The target was a PH domain-containing protein from Digenea.

Target sequence: MQKSIRANEHQLYYLVNKARENGLAKLSGNLWKRSLDTGKWQLRYFILYQNLLFYFDGERAERPSGVIFLESSYCEPNVNLKSGRDDKTGGQQGNYFTISYRKEGVRQYDLRADTEEECFMWVDAINGASMRLPHQCPLTT

Starting nanobody, numbered sequentially along the chain: QVQLVESGGGLVQPGRSLRLSCAASGYSLKYLNMAWYRQAPGKQRELVASINHNGNANYADSVKGRFTISRDNGKNTVYLQMNSLKPEDTAVYYCNVPAFDYWGQGTQVTVSS

This is the structural model for those sequences.
């Protein structure tokens, strides 16, 4: 079953193929993602490529189920999400993080890694990928 | 914050071998993709080899069959075994963590008669 990517599906499919073929993904692996529609947590395979975060129903899926544009986002651990209360899939406290945008009304994404170490790495990598040019530009000119 | 230190470069004759090491600190390499790049004088930095967290490797065509990237997560280290070296392999070799765009300071490899 194909889940639609709304715009530029052919462009995004090309980028996914390039990332997989070239081995240039910044980071990849399984994360649990909270569904916006149902509130339930689903295991997804993620590929971080440039400033895009693709997710798939599984590692072998050819088409992404969605894409998260990381420009102007920020990512942080979310201590307010509680395993058991907010997540019935057996998550551990300390493994939750959130991708947010400063603009009001923009969707946030709730995610969970399998370990606290992996969570920290994803948070750090996503924040690095979300930055525009300022941290790559010297400020001491 | 990841710190990367390359070692193992040097001056060698064509046809000889070198093994480069990239020791990481600050992060466990267990979850990370790693890459080796090289840059010859006056040229752009180019990807030589990459290895994902599962151990799957990719190579530039110019080094395929001669170079081997590997990882030892227990030592938090990535290696580049360089066999059958040619003068065209002369460059500064850099270890890279794509997730954070972190780079080592590089190690010089010179292949000359």
């Amino acid at each position: 079953m194909q889940k639609s990517i709304r715009a530029n599906e052919h462009q995004l499919y090309y980028l996914v193929n390039k990332a997989r073929e070239n081995g240039l993904a910044k980071l990849s692996g399984n994360l649990w993602k909270r569904s916006l529609d149902t509130g339930k947590w689903q295991l997804r395979y993620f590929i971080l490529y440039q400033n895009l975060l693709f997710y798939f129903d599984g590692e072998r899926a050819e088409r992404p189920s969605g894409v998260i544009f990381l420009e102007s986002s920020y990512c942080e651990p979310n201590v307010n999400l509680k395993s058991g209360r907010d997540d019935k899939t057996g998550g551990q406290q300390g493994n939750y993080f959130t991708i947010s945008y400063r603009k009001e009304g923009v969707r946030q994404y709730d995610l969970r890694a399998d370990t606290e170490e992996e969570c920290f790495m994803w948070v750090d990598a996503i924040n690095g990928a979300s930055m525009r040019l300022p941290h790559q530009c010297p400020l001491t000119t | 914050q990841v710190q990367l230190v390359e070692s193992g470069g040097g001056l060698v004759q064509p046809g000889r071998s070198l093994r480069l090491s990239c020791a990481a600190s600050g992060y466990s390499l267990k979850y990370l993709n790693m890459a080796w790049y090289r840059q010859a004088p006056g040229k752009q930095r180019e990807l030589v080899a990459s290895i994902n967290h599962n151990g799957n490797a990719n190579y530039a065509d110019s080094v395929k069959g001669r170079f081997t990237i590997s990882r030892d997560n227990g030592k938090n280290t990535v290696y580049l075994q360089m066999n059958s070296l040619k003068p065209e392999d002369t460059a500064v070799y850099y270890c890279n963590v794509p997730a954070f765009d972190y780079w080592g300071q590089g190690t010089q490899v010179t292949v000359s008669s």

All the structures here were computed, and each effect reflects a model's assessment of the interface rather than a measurement.

## Mutant N58Y

Binder N58, in CDR2, only grazed the target loop region at E21, N22 and G23. N58Y was predicted to improve binding, and this mutant became the parent, the best design so far, on which further replacements were made. The tyrosine packed against all three residues, probably because its broad ring could cover a surface that asparagine scarcely reached.

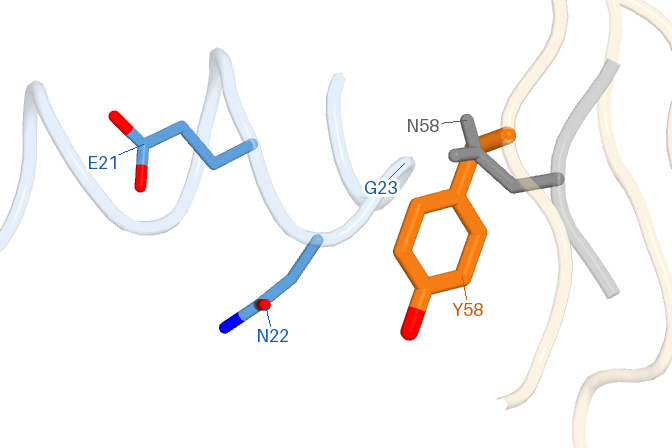
N58Y beside target E21, N22 and G23, with the old side chain in gray, the new one in orange and target residues in blue. The close-ups each come from a single predicted structure, whose polar contacts are dashed; the text follows the consensus of the predictions, so the two can differ.

## Mutant D101Q

D101Q neutralized a CDR3 aspartate that had only marginal contact with target R132 and P138. The mutant ranked lower and was set aside. Glutamine found no lasting partner, and packing against target K26 passed from binder P98 to A99. A weak attraction to R132 may have been lost, but these contacts offered no firm explanation.

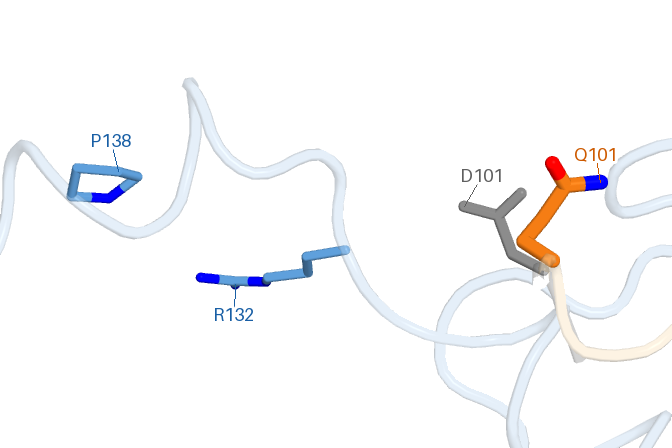
D101Q with target R132 and P138.

## Mutant Y27H

In CDR1, binder Y27 rested against target M121. Y27H was predicted to destabilize the complex, so tyrosine stayed. Histidine made no consistent contact, although binder F100 now packed against M121. The smaller, more polar ring was probably a poorer partner for the nonpolar methionine.

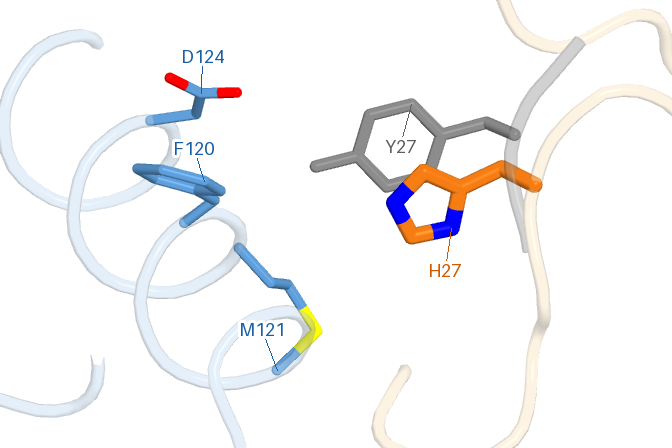
Y27H near target F120, M121 and D124.

## Mutant S28A+N52I

Binder S28, in CDR1, brushed target E117, while binder N52, in CDR2, brushed target S28 and Y45. S28A+N52I was predicted to bind better, and both replacements entered the parent.

The backbone of A28 formed a hydrogen bond to E117, whereas I52 had no stable contact. Next door, binder H53 gained packing against target G29 and a hydrogen bond to Y45. The benefit may have come from small adjustments of the loops, and neither replacement could be credited alone.

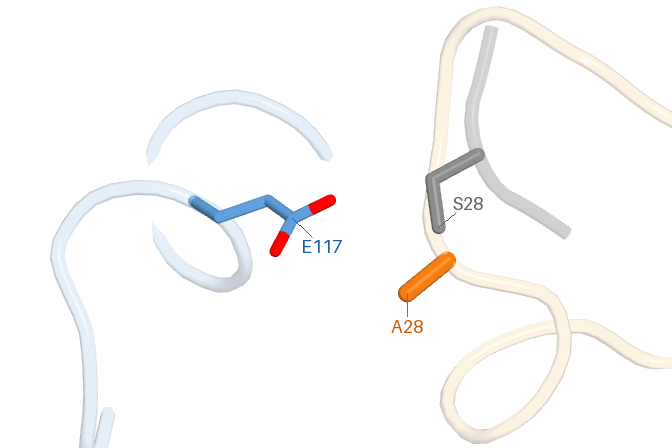
S28A next to target E117.

## Mutant H53R

H53R changed the CDR2 histidine that lay against target S28 and G29 and hydrogen-bonded to Y45. It ranked higher and was carried forward. Arginine traded those contacts for a salt bridge with target E118, and binder S50 gained a hydrogen bond to the backbone of target G23. A long, positively charged side chain plausibly suited this spot because it could reach the acidic end of the target's helix.

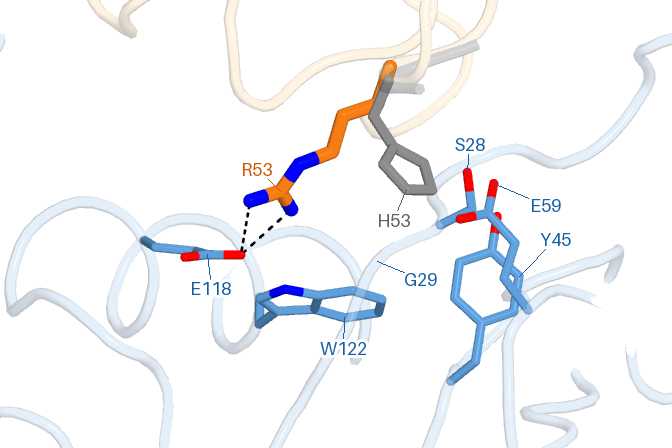
H53R among target S28, G29, Y45, E59, E118 and W122.

## Mutant N33D+I52N

Binder N33, in CDR1, hydrogen-bonded to target S28 and the backbone of A25, and I52 lay loosely near target G23 and S28. N33D+I52N, which returned position 52 to its starting residue, was predicted to impair binding. The parent was kept.

D33 packed against target L27 and bonded to both the side chain and backbone of S28, but lost the bond to A25. N52 made only glancing contacts, and binder N56 gained a hydrogen bond to target E59. Aspartate cannot donate a hydrogen bond as asparagine does, which may have mattered, though the reversal at 52 could also have contributed.

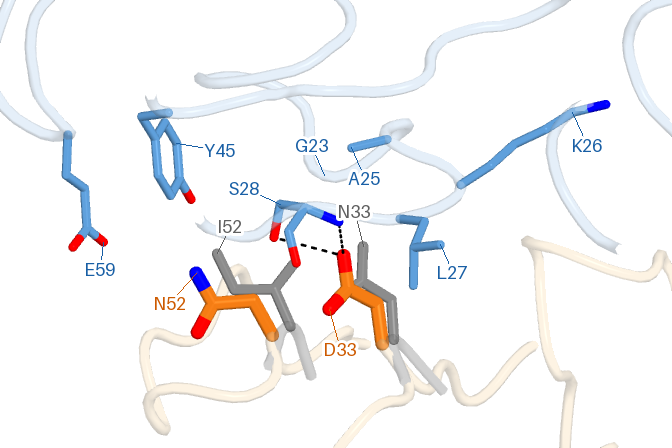
N33D+I52N with target G23, A25, K26, L27, S28, Y45 and E59.

## Mutant N33Y

N33Y put an aromatic ring in place of the amide that bonded to target A25 and S28. The mutant ranked far lower and was dropped. The model could not place it on the target with confidence, leaving no new contacts to interpret. Tyrosine was probably too bulky for a position so close to the target backbone.

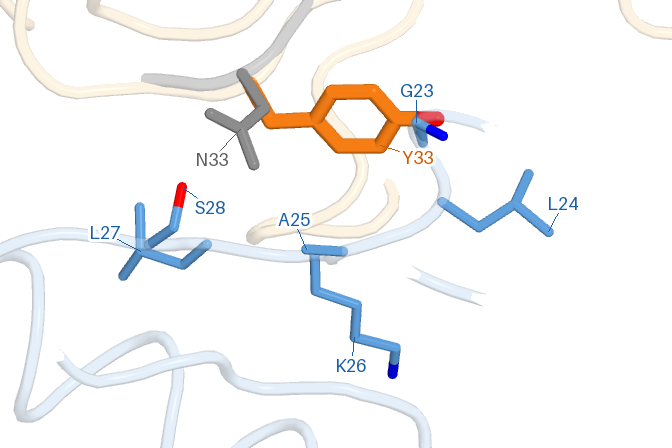
N33Y laid onto the parent's pose, beside target residues G23 through S28.

## Mutant Y31D

Binder Y31, in CDR1, hydrogen-bonded to target T115 and packed against E117, E118 and M121. Y31D was predicted to destabilize the complex severely and was not kept. Aspartate retained only the M121 packing and brought its negative charge close to E118. Lost surface contact and charge repulsion probably acted together.

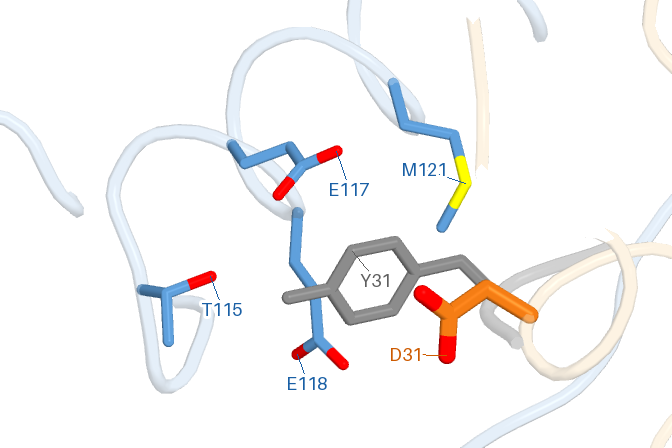
Y31D facing target T115, E117, E118 and M121.

## Mutant Y27L+Y31F

Y27L+Y31F altered two CDR1 tyrosines. In the parent, Y27 packed against target M121 and hydrogen-bonded to D124, while Y31 bonded to T115 and covered E117, E118 and M121. The pair was predicted to bind worse, so both tyrosines remained.

The leucine had no persistent contact. F31 preserved the ring's packing but, lacking a hydroxyl, lost the bond to T115. Either loss could have accounted for the decline.

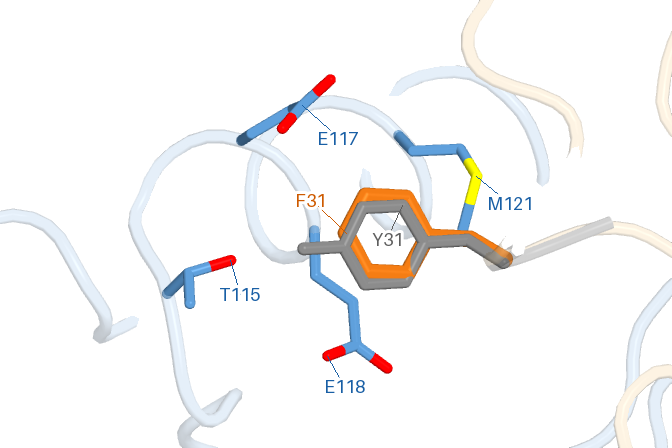
Y31F against target T115, E117, E118 and M121.

## Mutant A99S

Binder A99, in CDR3, made a backbone-to-backbone hydrogen bond with target K26 and packed against L27. Although A99S added just one hydroxyl, it was predicted to impair binding greatly, and alanine was retained.

Serine kept the backbone bond and added another hydrogen bond to the K26 backbone. However, the L27 packing disappeared, the binder shifted on the target, and binder S50 lost its bond to target G23. This site seemed to need a small nonpolar group, with the extra bond coming at the expense of the overall fit.

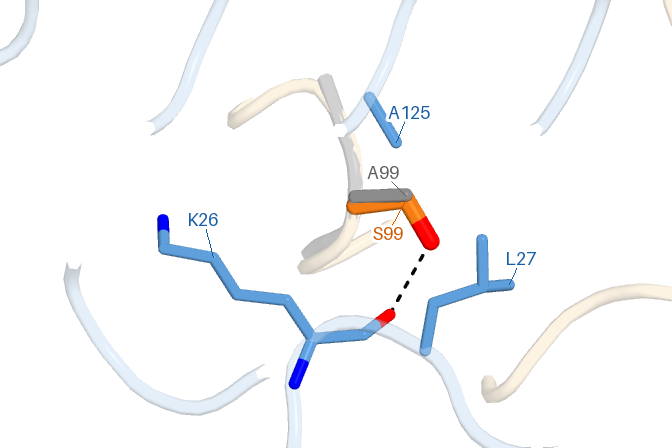
A99S near target K26, L27 and A125.

## Mutant Y31T+F100L

Binder Y31 spanned target T115, E117, E118 and M121, and F100, in CDR3, lay on target D124 and A125. Y31T+F100L ranked much lower than the parent and was discarded. T31 reached only M121 and L100 only D124, although binder A99 gained packing against target K26. Removing both rings probably left too little of the helix covered, but their separate shares were unknown.

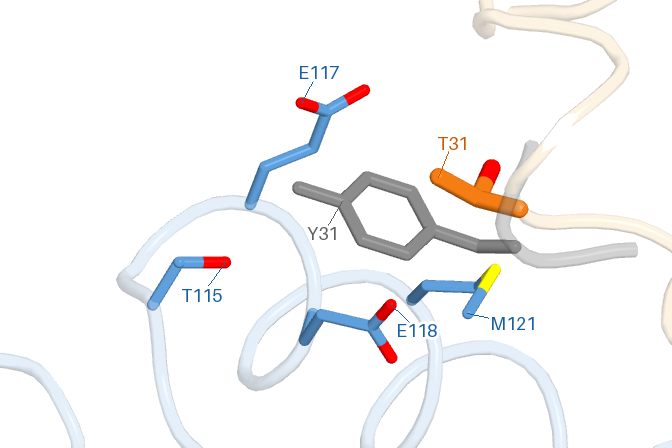
Y31T with target T115, E117, E118 and M121.

## Mutant Y31L+A99E

Y31L+A99E replaced both the tyrosine over target T115, E117, E118 and M121 and the alanine against K26 and L27. Predicted binding was far worse, and the parent stood. No reliable binding arrangement emerged. Leucine could not supply the tyrosine's hydrogen bond, and a large, charged glutamate would probably fit poorly where even serine had been disruptive, so either could have been responsible.

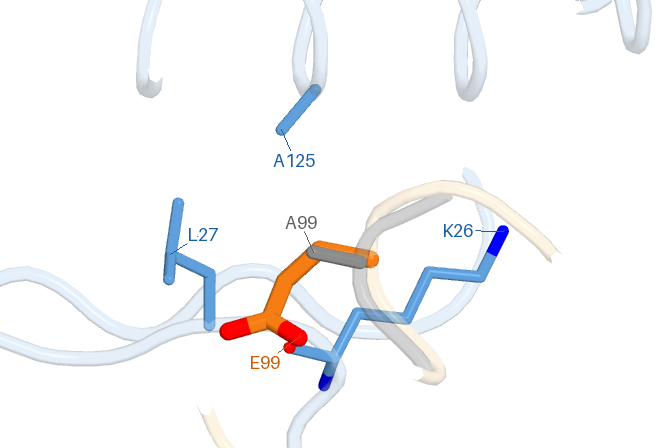
A99E superimposed on the parent's pose, with target K26, L27 and A125.

## Mutant Y58T

In the parent, binder Y58 packed along target E21, N22 and G23 and also hydrogen-bonded to the backbone of R20. Y58T was predicted to destabilize the complex markedly, so tyrosine was kept. Threonine packed against and bonded to N22 alone. Like the original asparagine, it appeared too short to cover the whole stretch.

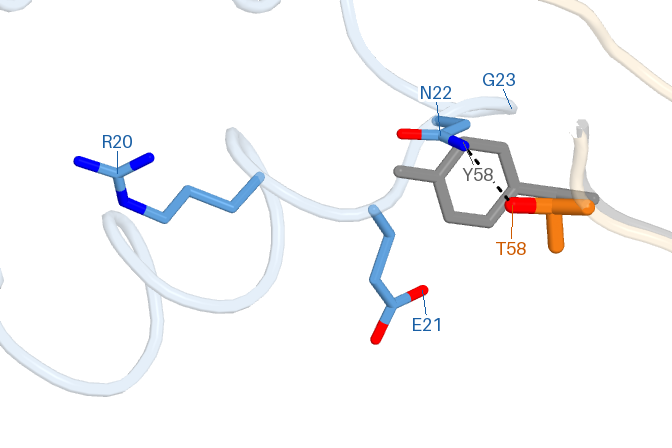
Y58T alongside target R20, E21, N22 and G23.

## Mutant L32V+N33S

L32V+N33S shortened two neighbors in CDR1: L32, which packed against target M121, and N33, which bonded to target A25 and S28. This mutant ranked far below the parent and went no further. Its position on the target was too uncertain to assign contacts. The shorter side chains may have fallen short of their partners, but the effect of L32V was never isolated.

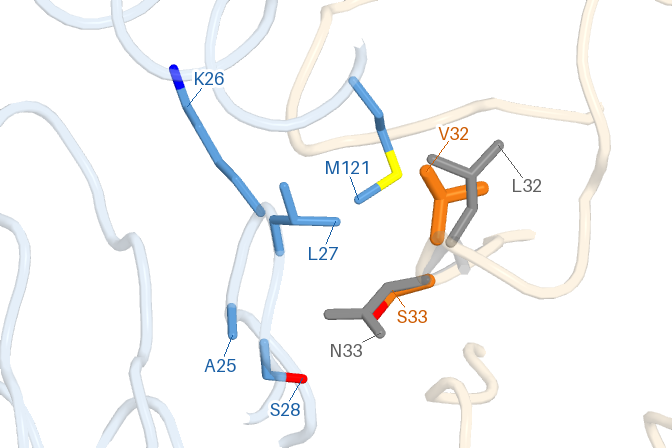
L32V+N33S laid onto the parent's pose, with target A25, K26, L27, S28 and M121.

## Mutant N33F+Y58N

Binder N33 bonded to target A25 and S28, and Y58 covered the stretch from target R20 to G23. N33F+Y58N was predicted to bind much worse, and neither replacement was adopted. The model found no dependable placement. Phenylalanine offered bulk without side-chain hydrogen bonding, while Y58N undid an earlier gain, so both were plausible causes.

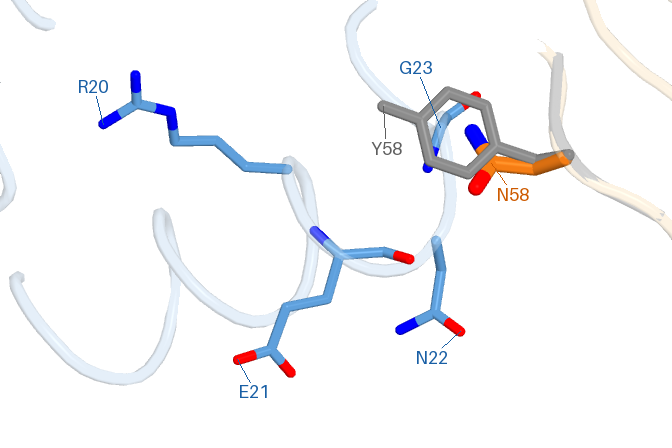
Y58N overlaid on the parent's pose, near target R20, E21, N22 and G23.

## Mutant N33R

N33R exchanged the short amide that bonded to target A25 and S28 for a long, positively charged side chain. A large impairment of binding was predicted, and asparagine stayed. Again the complex could not be modelled with confidence. Together with the other mutants at 33, this suggested that being polar was not enough, and that the site needed asparagine's particular length and bonding pattern.

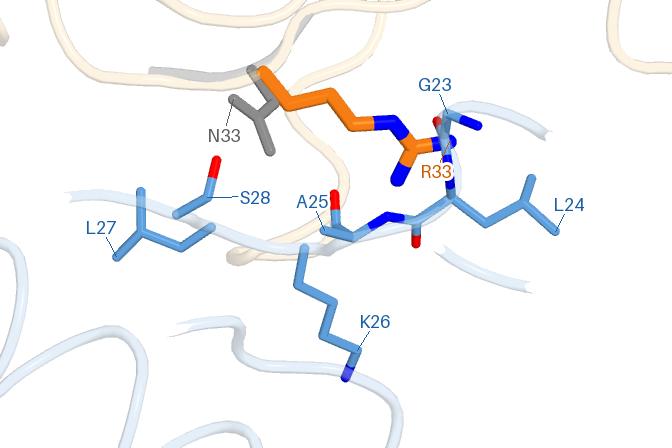
N33R placed on the parent's pose, beside target residues G23 through S28.

## Mutant F100H

Binder F100 packed against target D124 and A125 in the helix. F100H ranked lower and was not carried forward. Histidine kept both contacts, added packing against target M121 and bonded to its backbone, while binder N33 gained packing against target K26. These contacts did not explain the decline. One possibility is that burying a polar ring cost more than the new bond repaid.

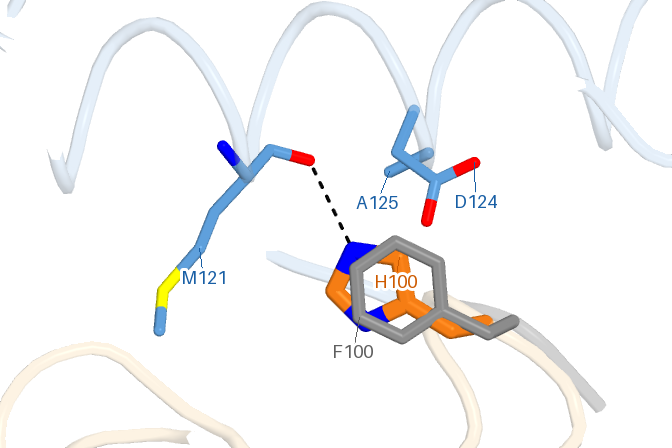
F100H against target M121, D124 and A125.

## Mutant Y27F+F100I

Binder Y27 packed against target M121 and bonded to D124, and F100 covered D124 and A125. Y27F+F100I was predicted to destabilize the complex strongly, leaving the parent unchanged. F27 had no hydroxyl for D124 and merely skimmed M121, while I100 hardly reached D124. Both replacements loosened contact with the same helix, and the loss could not be assigned to either alone.

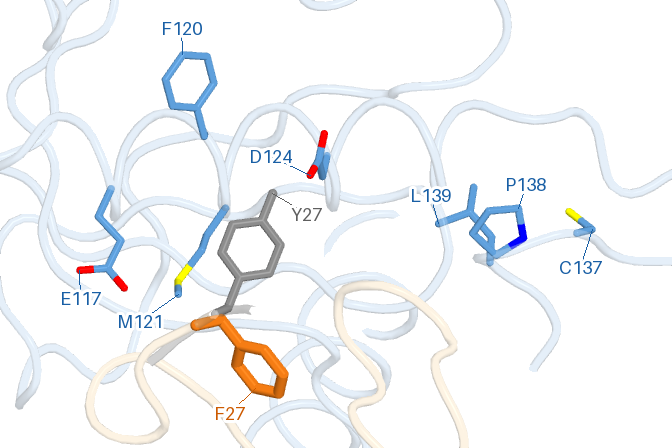
Y27F with target E117, F120, M121, D124, C137, P138 and L139.

## What this target wants

The best design overall carried S28A+N52I+H53R+N58Y. It ranked far higher than the starting nanobody, and its interface was predicted with confidence.

Final sequence: QVQLVESGGGLVQPGRSLRLSCAASGYALKYLNMAWYRQAPGKQRELVASIIRNGNAYYADSVKGRFTISRDNGKNTVYLQMNSLKPEDTAVYYCNVPAFDYWGQGTQVTVSS

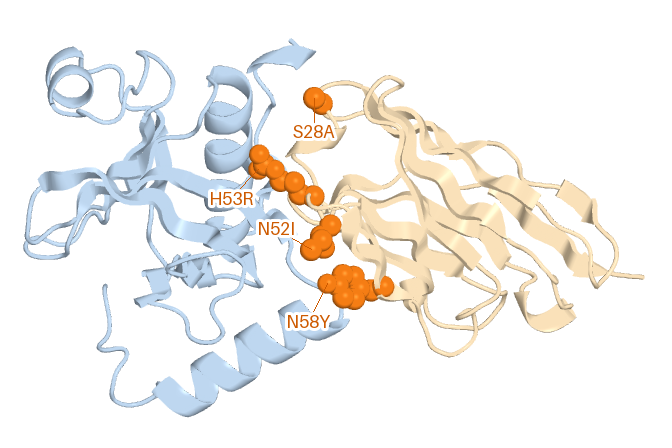
The whole final complex, with the target in pale blue, the binder in pale orange and the side chains that differ from the start as orange spheres.

Along the target helix from E117 to A125, the predictions favored aromatic and nonpolar side chains: binder Y27, Y31 and L32 around M121, and F100 over D124 and A125. The two tyrosines also supplied hydrogen bonds, Y27 to target D124 and Y31 to T115. Arginine was preferred to histidine at binder position 53, where it paired with target E118.

Against target A25 through S28, they favored small, closely fitting residues: asparagine at binder position 33 for its hydrogen bonds, and alanine at 99 for packing on target L27 while its backbone bonded to K26. Tyrosine at 58 extended the interface over target R20 through G23. Binder A28 and I52 were supported only as a pair.

The predictions argued against bulk or charge at binder position 33, polar side chains at 99, a negative charge at 31, neutralizing D101, and smaller substitutes for the rings at 27, 31, 58 and 100. An added hydrogen bond was not enough to raise a design's rank when it came with a poorer fit.